The target is NA, a protein from Lawsonia intracellularis, or possibly one domain of it.

Target sequence: MSSQYFQQIMEDFFKELGIESYKQPELTYVLTAQDFGEIIIAEQPTQWVTLLAQIGEKPFDSSILWYQDILIENSLLDKATPKPSLGLIGKTLIQNAQLPLEYLTLQLLKQWIEFFLKIAVENQKRFIVNWKENV

Starting minibinder sequence: SNVLALFDKRNGTATVTDLDTGEETEYEADADKSEKLSSTKYRFVLNRIGGDPDDPDDVLYILRIKLPN

A model of the two together, with the target as the first chain:
Amino acid sequence: MSSQYFQQIMEDFFKELGIESYKQPELTYVLTAQDFGEIIIAEQPTQWVTLLAQIGEKPFDSSILWYQDILIENSLLDKATPKPSLGLIGKTLIQNAQLPLEYLTLQLLKQWIEFFLKIAVENQKRFIVNWKENV
Amino acid sequence: SNVLALFDKRNGTATVTDLDTGEETEYEADADKSEKLSSTKYRFVLNRIGGDPDDPDDVLYILRIKLPN
Repeated sequence: MSSQYFQQIMEDFFKELGIESYKQPELTYVLTAQDFGEIIIAEQPTQWVTLLAQIGEKPFDSSILWYQDILIENSLLDKATPKPSLGLIGKTLIQNAQLPLEYLTLQLLKQWIEFFLKIAVENQKRFIVNWKENV
Repeated sequence: SNVLALFDKRNGTATVTDLDTGEETEYEADADKSEKLSSTKYRFVLNRIGGDPDDPDDVLYILRIKLPN
């Protein structure tokens, strides 16, 4: 069951978007960004909030360099803003980021989702749609 | 527990992976309980495959929302 604090933040978030929310235990929230796809928001593990997005499937004709560039992208955090991590489940490239629930506010959540989505769109272009071996 | 849930809206399914063991638990949408709430909002109720739909531990709730653009 999600904590009451997380549920309240999500209710406030949807209220600001003009979307009626429902108080239900065990909710995972899926947000659809029209120009990208879906972002998953959940309290997982307990006291941590996770953002997750599927970036896309490994391009058919991509080589070992595709994996190498993903690892390079993960190697260091941006000095000004922590970057989301990239990972693989099978051939599906995923992006994730986590924050402790106790640090999360509505304002931070809005900024975090906006940043997360920006990076997800960039990664989709770089690694899926426009993948080139010499990038 | 340290788990990762992936939702496939196309098929109405979700897979929860235990990251410590690699074990996967699969869920499928219950068409009778799932509901389109508005033009921008859909609630999925997903039952664990092989589970008890009356056991809250075997049910997953997902609220899908289209963001304004």

All structures and effects on binding described here are computed, not measured.

## Variant 1: positions 41, 65 and 67

Per the model, swapping binder lysine 41 to arginine, isoleucine 65 to tryptophan and leucine 67 to aspartate probably lowers affinity for the target. In the parent sequence, the best design so far, Ile65 lies in a strand paired with the target's backbone and rests against target Phe14, Ile19 and Leu31. Binder Leu67 also meets target Leu31, while Lys41 lies on target Ile19 and Tyr22. Tryptophan may crowd this greasy patch and aspartate brings charge to it, but the variant cannot be placed reliably and no swap can be singled out.

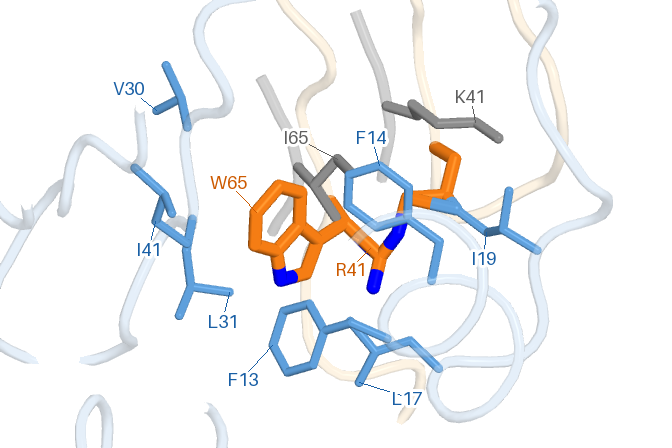
Binder isoleucine 65 to tryptophan and lysine 41 to arginine near target Phe14, Ile19 and Leu31, with old side chains gray, new ones orange and target residues blue. In every panel, a dashed line is a polar contact in that particular model; only those that persist from model to model count as bonds in the text.

## Variant 2: position 67

Predicted binding after swapping leucine 67 to serine is worse than that of the parent sequence. Binder Leu67, in the loop following the paired strand, covers target Leu31 and Thr32. The variant's placement is uncertain, but a small polar side chain plausibly leaves that surface exposed.

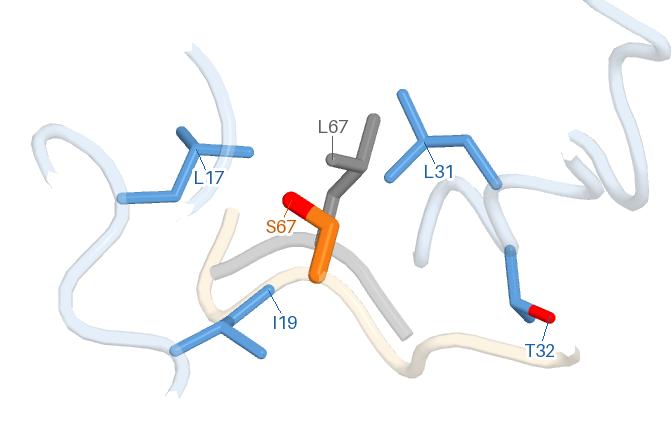
Binder leucine 67 to serine, with target Leu31 and Thr32.

## Variant 3: positions 1, 9 and 61

Our calculations indicate that serine 1 to asparagine, lysine 9 to glutamate and tyrosine 61 to glycine together disfavor complex formation. In the parent, Ser1 only grazes target Pro45, Lys9 forms a salt bridge with target Glu38, and Tyr61 pairs through its backbone with target Thr28. No dependable complex emerges. Repulsion between glutamates or a strand loosened by glycine could each contribute.

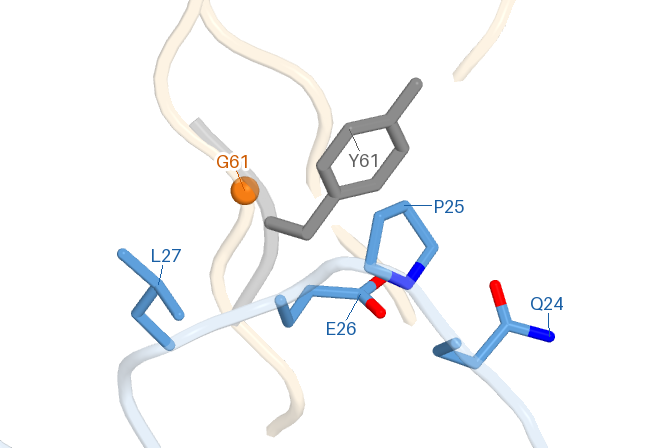
Binder tyrosine 61 to glycine, with target Gln24, Pro25, Glu26 and Leu27.

## Variant 4: position 9

Per the model, lysine 9 to tyrosine probably leaves affinity about the same. Tyrosine cannot keep the salt bridge from this binder loop to target Glu38, which suggests the bridge is worth little. The new contacts are too uncertain to confirm this.

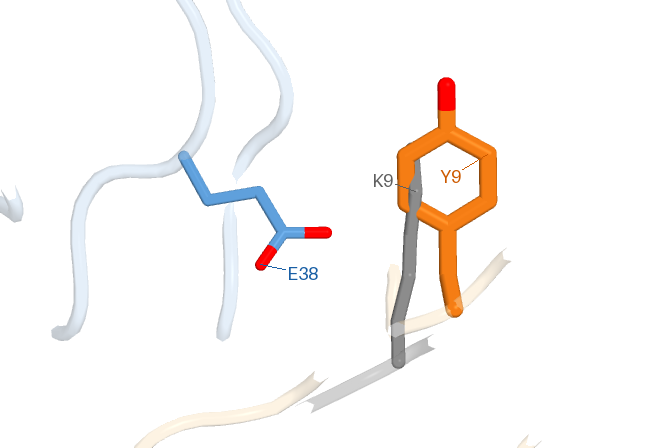
Binder lysine 9 to tyrosine, with target Glu38.

## Variant 5: position 68

With proline 68 swapped to asparagine, modelled binding is weaker than the parent's. Binder Pro68 leans on Leu17 in a target helix. Asparagine is more polar and more flexible, so it may cost both that nonpolar contact and the loop's stiffness, though the model gives no trustworthy arrangement to inspect.

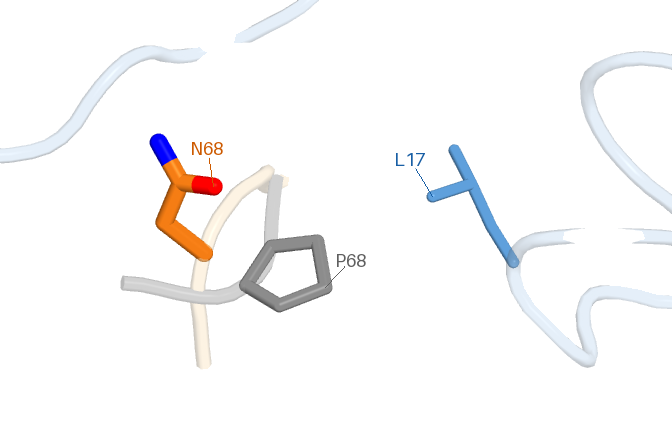
Binder proline 68 to asparagine, with target Leu17.

## Variant 6: positions 41, 67 and 68

Our calculations indicate that lysine 41 to leucine, leucine 67 to asparagine and proline 68 to methionine jointly disfavor the complex. They remove the hydrogen bond from binder Lys41 to the backbone of target Glu20, the leucine against target Leu31 and the rigid ring beside target Leu17. The binding position is unresolved. A polar residue at 67 is a reasonable suspect given variant 2, but it is not isolated here.

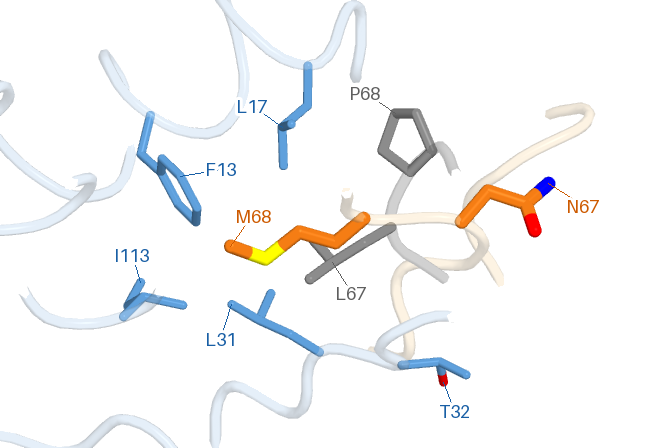
Binder proline 68 to methionine and leucine 67 to asparagine, with target Phe13, Leu17, Leu31 and Thr32.

## Variant 7: positions 9, 64 and 65

Per the model, lysine 9 to proline, arginine 64 to histidine and isoleucine 65 to valine probably boost affinity greatly. The salt bridges from binder positions 9 and 64 to target Glu38 disappear, although Pro9 still touches that residue. His64 keeps arginine's contact with target Val30 and its hydrogen bond to target Thr32. Val65 keeps isoleucine's packing and backbone pairing. Elsewhere, binder Phe7 now reaches target Val30, and binder Leu67 reaches target Ala33.

Shorter side chains may let the two proteins sit more snugly, but the credit belongs to the set. All three swaps enter the parent sequence.

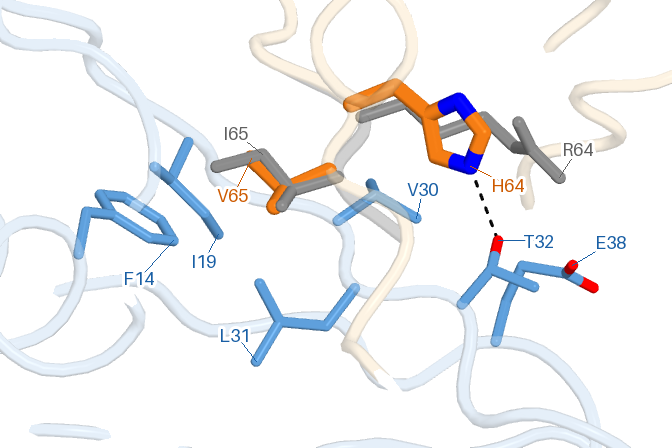
Binder isoleucine 65 to valine and arginine 64 to histidine, with target Phe14, Val30, Leu31, Thr32 and Glu38.

## Variant 8: position 6

Predicted binding after leucine 6 to threonine is far worse than that of the new parent. Leu6, in the binder's first strand, lies against target Gln54. Threonine is shorter and partly polar, and may cover this part of the target's sheet poorly. With no reliable complex for the variant, the size of the loss is not fully explained.

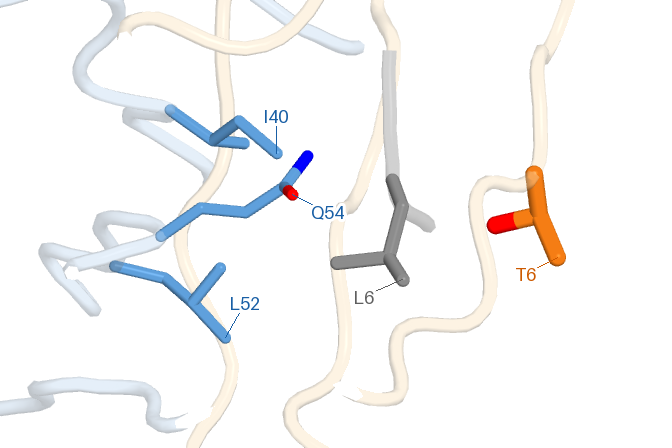
Binder leucine 6 to threonine laid onto the parent's pose, with target Ile40, Leu52 and Gln54.

## Variant 9: position 40

Our calculations indicate that threonine 40 to glutamate strongly disfavors complex formation. Thr40 sits in a binder loop and only brushes target Ile19, and the variant has no well-defined placement. A charge near that nonpolar residue may be unwelcome, but the contacts do not account for so large an effect.

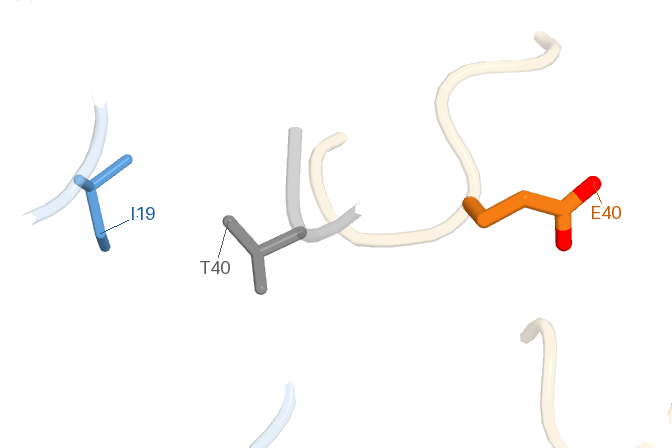
Binder threonine 40 to glutamate laid onto the parent's pose, with target Ile19.

## Variant 10: positions 5, 9 and 67

Per the model, alanine 5 to glutamate, proline 9 to glutamine and leucine 67 to glutamine probably lower affinity sharply. In the parent, Ala5 lightly touches target Ile40 and Leu52, Pro9 meets target Glu38, and Leu67 spans target Leu31 to Ala33. Each swap replaces a nonpolar side chain with a polar one, which may be the problem. Their shares are unknown, and the model cannot settle on a complex.

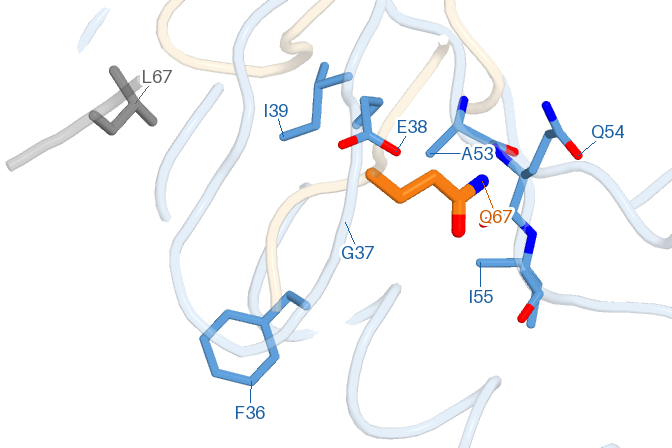
Binder leucine 67 to glutamine laid onto the parent's pose, with target Phe36 to Ile39 and Ala53 to Ile55.

## Variant 11: positions 5, 64 and 66

After alanine 5 to isoleucine, histidine 64 to phenylalanine and lysine 66 to serine, computed binding falls far below the parent's. Phenylalanine cannot make the side-chain hydrogen bond that binder His64 offers target Thr32. Isoleucine adds bulk near target Ile40 and Leu52, while binder Lys66 has only glancing contact to lose. The variant's position is doubtful, so the cause stays open.

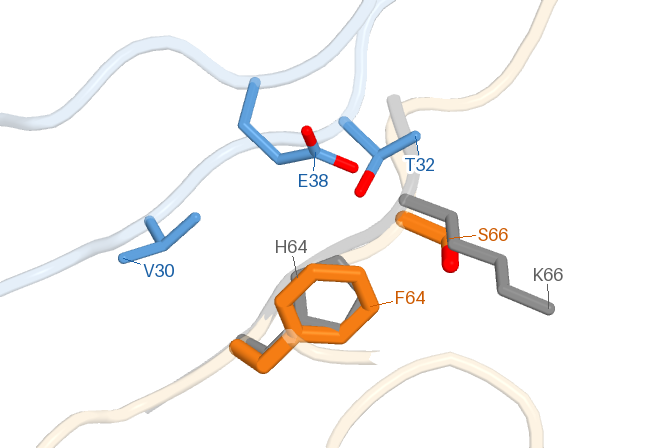
Binder histidine 64 to phenylalanine and lysine 66 to serine, with target Val30, Thr32 and Glu38.

## Variant 12: position 65

Our calculations indicate that valine 65 to serine favors complex formation. Binder Ser65 keeps the backbone bonds to target Val30 and Thr32 and still touches target Phe14, but gives up target Ile19 and Leu31. Binder Leu63 now meets target Phe14 too. Binder Lys41 moves its hydrogen bond from the backbone of target Glu20 to that of target Leu17, and binder Leu37 leaves target Tyr22.

Despite its greasy surroundings, position 65 seems to benefit from being small, perhaps because its neighbors can then settle differently. That fits the earlier tryptophan and valine variants, though both carry other swaps. Ser65 joins the parent sequence.

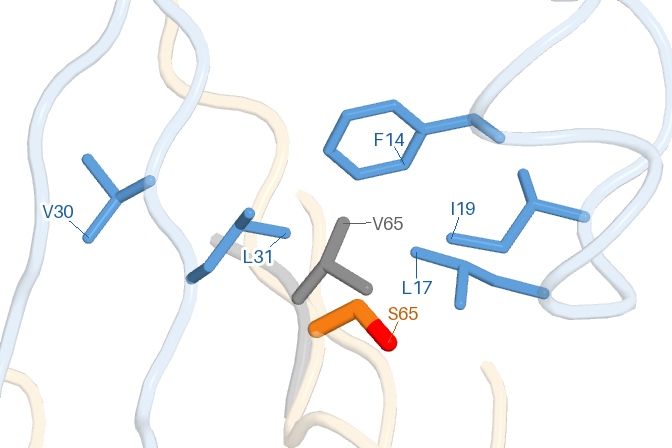
Binder valine 65 to serine, with target Phe14, Ile19, Val30 and Leu31.

## Variant 13: positions 4, 62 and 68

Per the model, leucine 4 to methionine, isoleucine 62 to threonine and proline 68 to serine probably reduce affinity by a wide margin. Binder residue 4 shifts from target Ile40 to Leu52, Ile89 and Ile94. Thr62 loses isoleucine's packing against target Val30, and Ser68 has no lasting contact where proline met target Leu17. The lost nonpolar contacts may outweigh methionine's new ones, although the swaps are not separated.

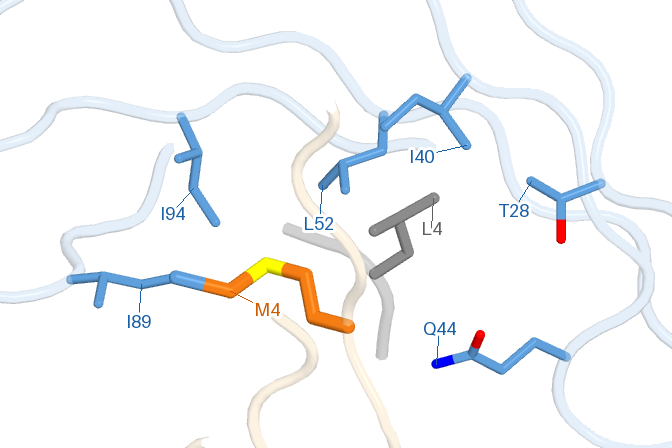
Binder leucine 4 to methionine, with target Ile40, Leu52, Ile89 and Ile94.

## Variant 14: position 41

Predicted binding after lysine 41 to alanine is better than that of the parent. Binder Lys41 runs along target Leu17, Gly18 and Ile19 and hydrogen-bonds to the Leu17 backbone, whereas Ala41 touches only Ile19. Binder Leu63 loses target Ile19, and binder Ala5 gains a backbone hydrogen bond to target Gln54.

Removing a long side chain may help the binder seat itself. The arginine and leucine variants agree with this, but include other swaps. Ala41 is carried forward.

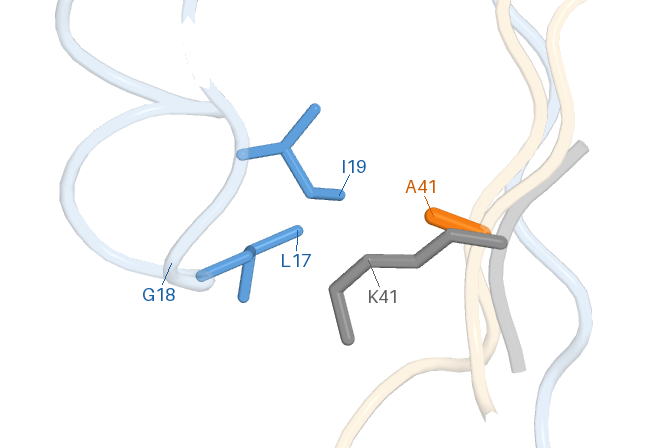
Binder lysine 41 to alanine, with target Leu17, Gly18 and Ile19.

## Variant 15: position 67

Our calculations indicate that leucine 67 to glutamate heavily disfavors the complex. Binder Glu67 retains the backbone pairing with target Thr32 and the contact with target Ala33, but loses target Leu31. The binder's first strand also shifts: Asn2 and Ala5 lose their backbone bonds to target Gln44 and Gln54, and Leu4 moves from target Ile40 to Leu52 and Ile89. As with every polar replacement tried at 67, the likely lesson is that target Leu31 needs a nonpolar partner.

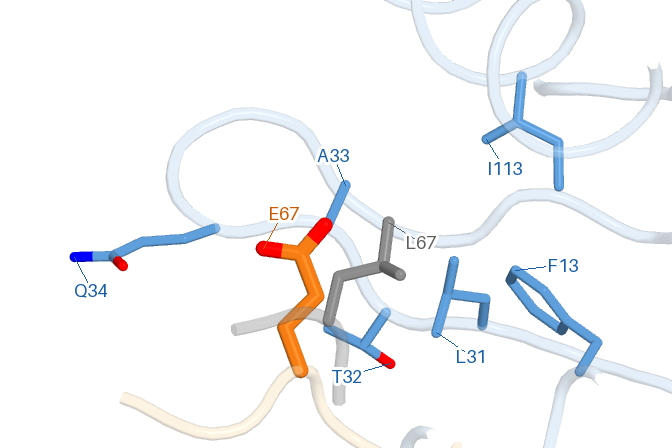
Binder leucine 67 to glutamate, with target Leu31, Thr32 and Ala33.

## Variant 16: position 69

Per the model, asparagine 69 to aspartate probably makes little difference to affinity. The binder's terminal residue loses its hydrogen bond to target Gln34 and now only skims it. Binder Leu63 regains target Ile19, while binder Ala5 loses its bond to target Gln54. These changes may offset one another or matter little, and the parent keeps Asn69.

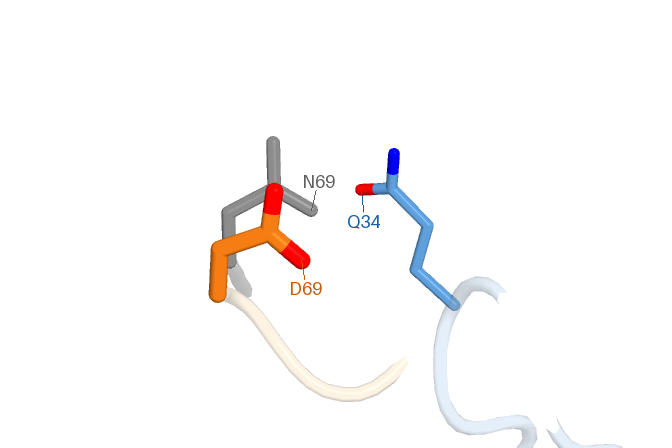
Binder asparagine 69 to aspartate, with target Gln34.

## Final design and what the target wants

The best design is variant 14, which differs from the start by Pro9, Ala41, His64 and Ser65. Its predicted binding is far better than the starting design's, and its interface is modelled with confidence.

Final sequence: SNVLALFDPRNGTATVTDLDTGEETEYEADADKSEKLSSTAYRFVLNRIGGDPDDPDDVLYILHSKLPN

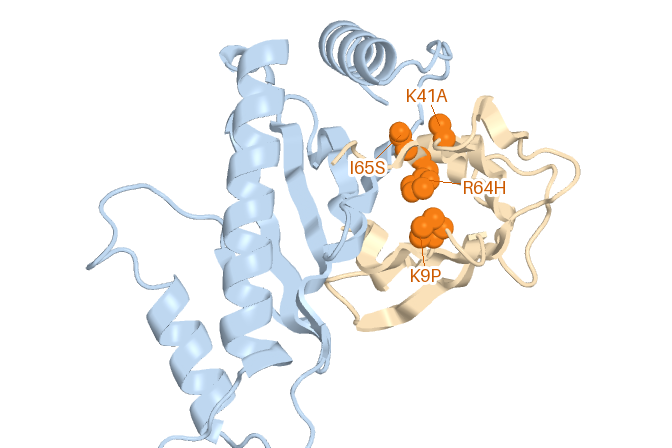
The final complex, with the target pale blue, the binder pale orange and side chains that differ from the start as orange spheres.

The predictions favor a binder that pairs its strand at positions 61 to 65, and the following residue 67, with the backbone of target Thr28, Val30 and Thr32. Nonpolar side chains surround this pairing: binder Phe7 and Ile62 on target Val30, and binder Leu63 on target Phe14 and Tyr29. The binder's first strand adds packing against target Ile40 and Leu52, with backbone bonds to target Gln44 and Gln54.

Single swaps support keeping leucine at binder position 67 against target Leu31, leucine at 6 against target Gln54, and proline at 68 against target Leu17. They also support small residues facing target Phe14 and Ile19, namely serine at 65 and alanine at 41. Pro9 and His64, which hydrogen-bonds to target Thr32, are supported only as part of a set.

Salt bridges to target Glu38 and the hydrogen bond to target Gln34 appear dispensable. The predictions argue against polar or charged residues at binder position 67, threonine at 6, asparagine at 68, glutamate at 40, and probably bulky side chains at 41 and 65.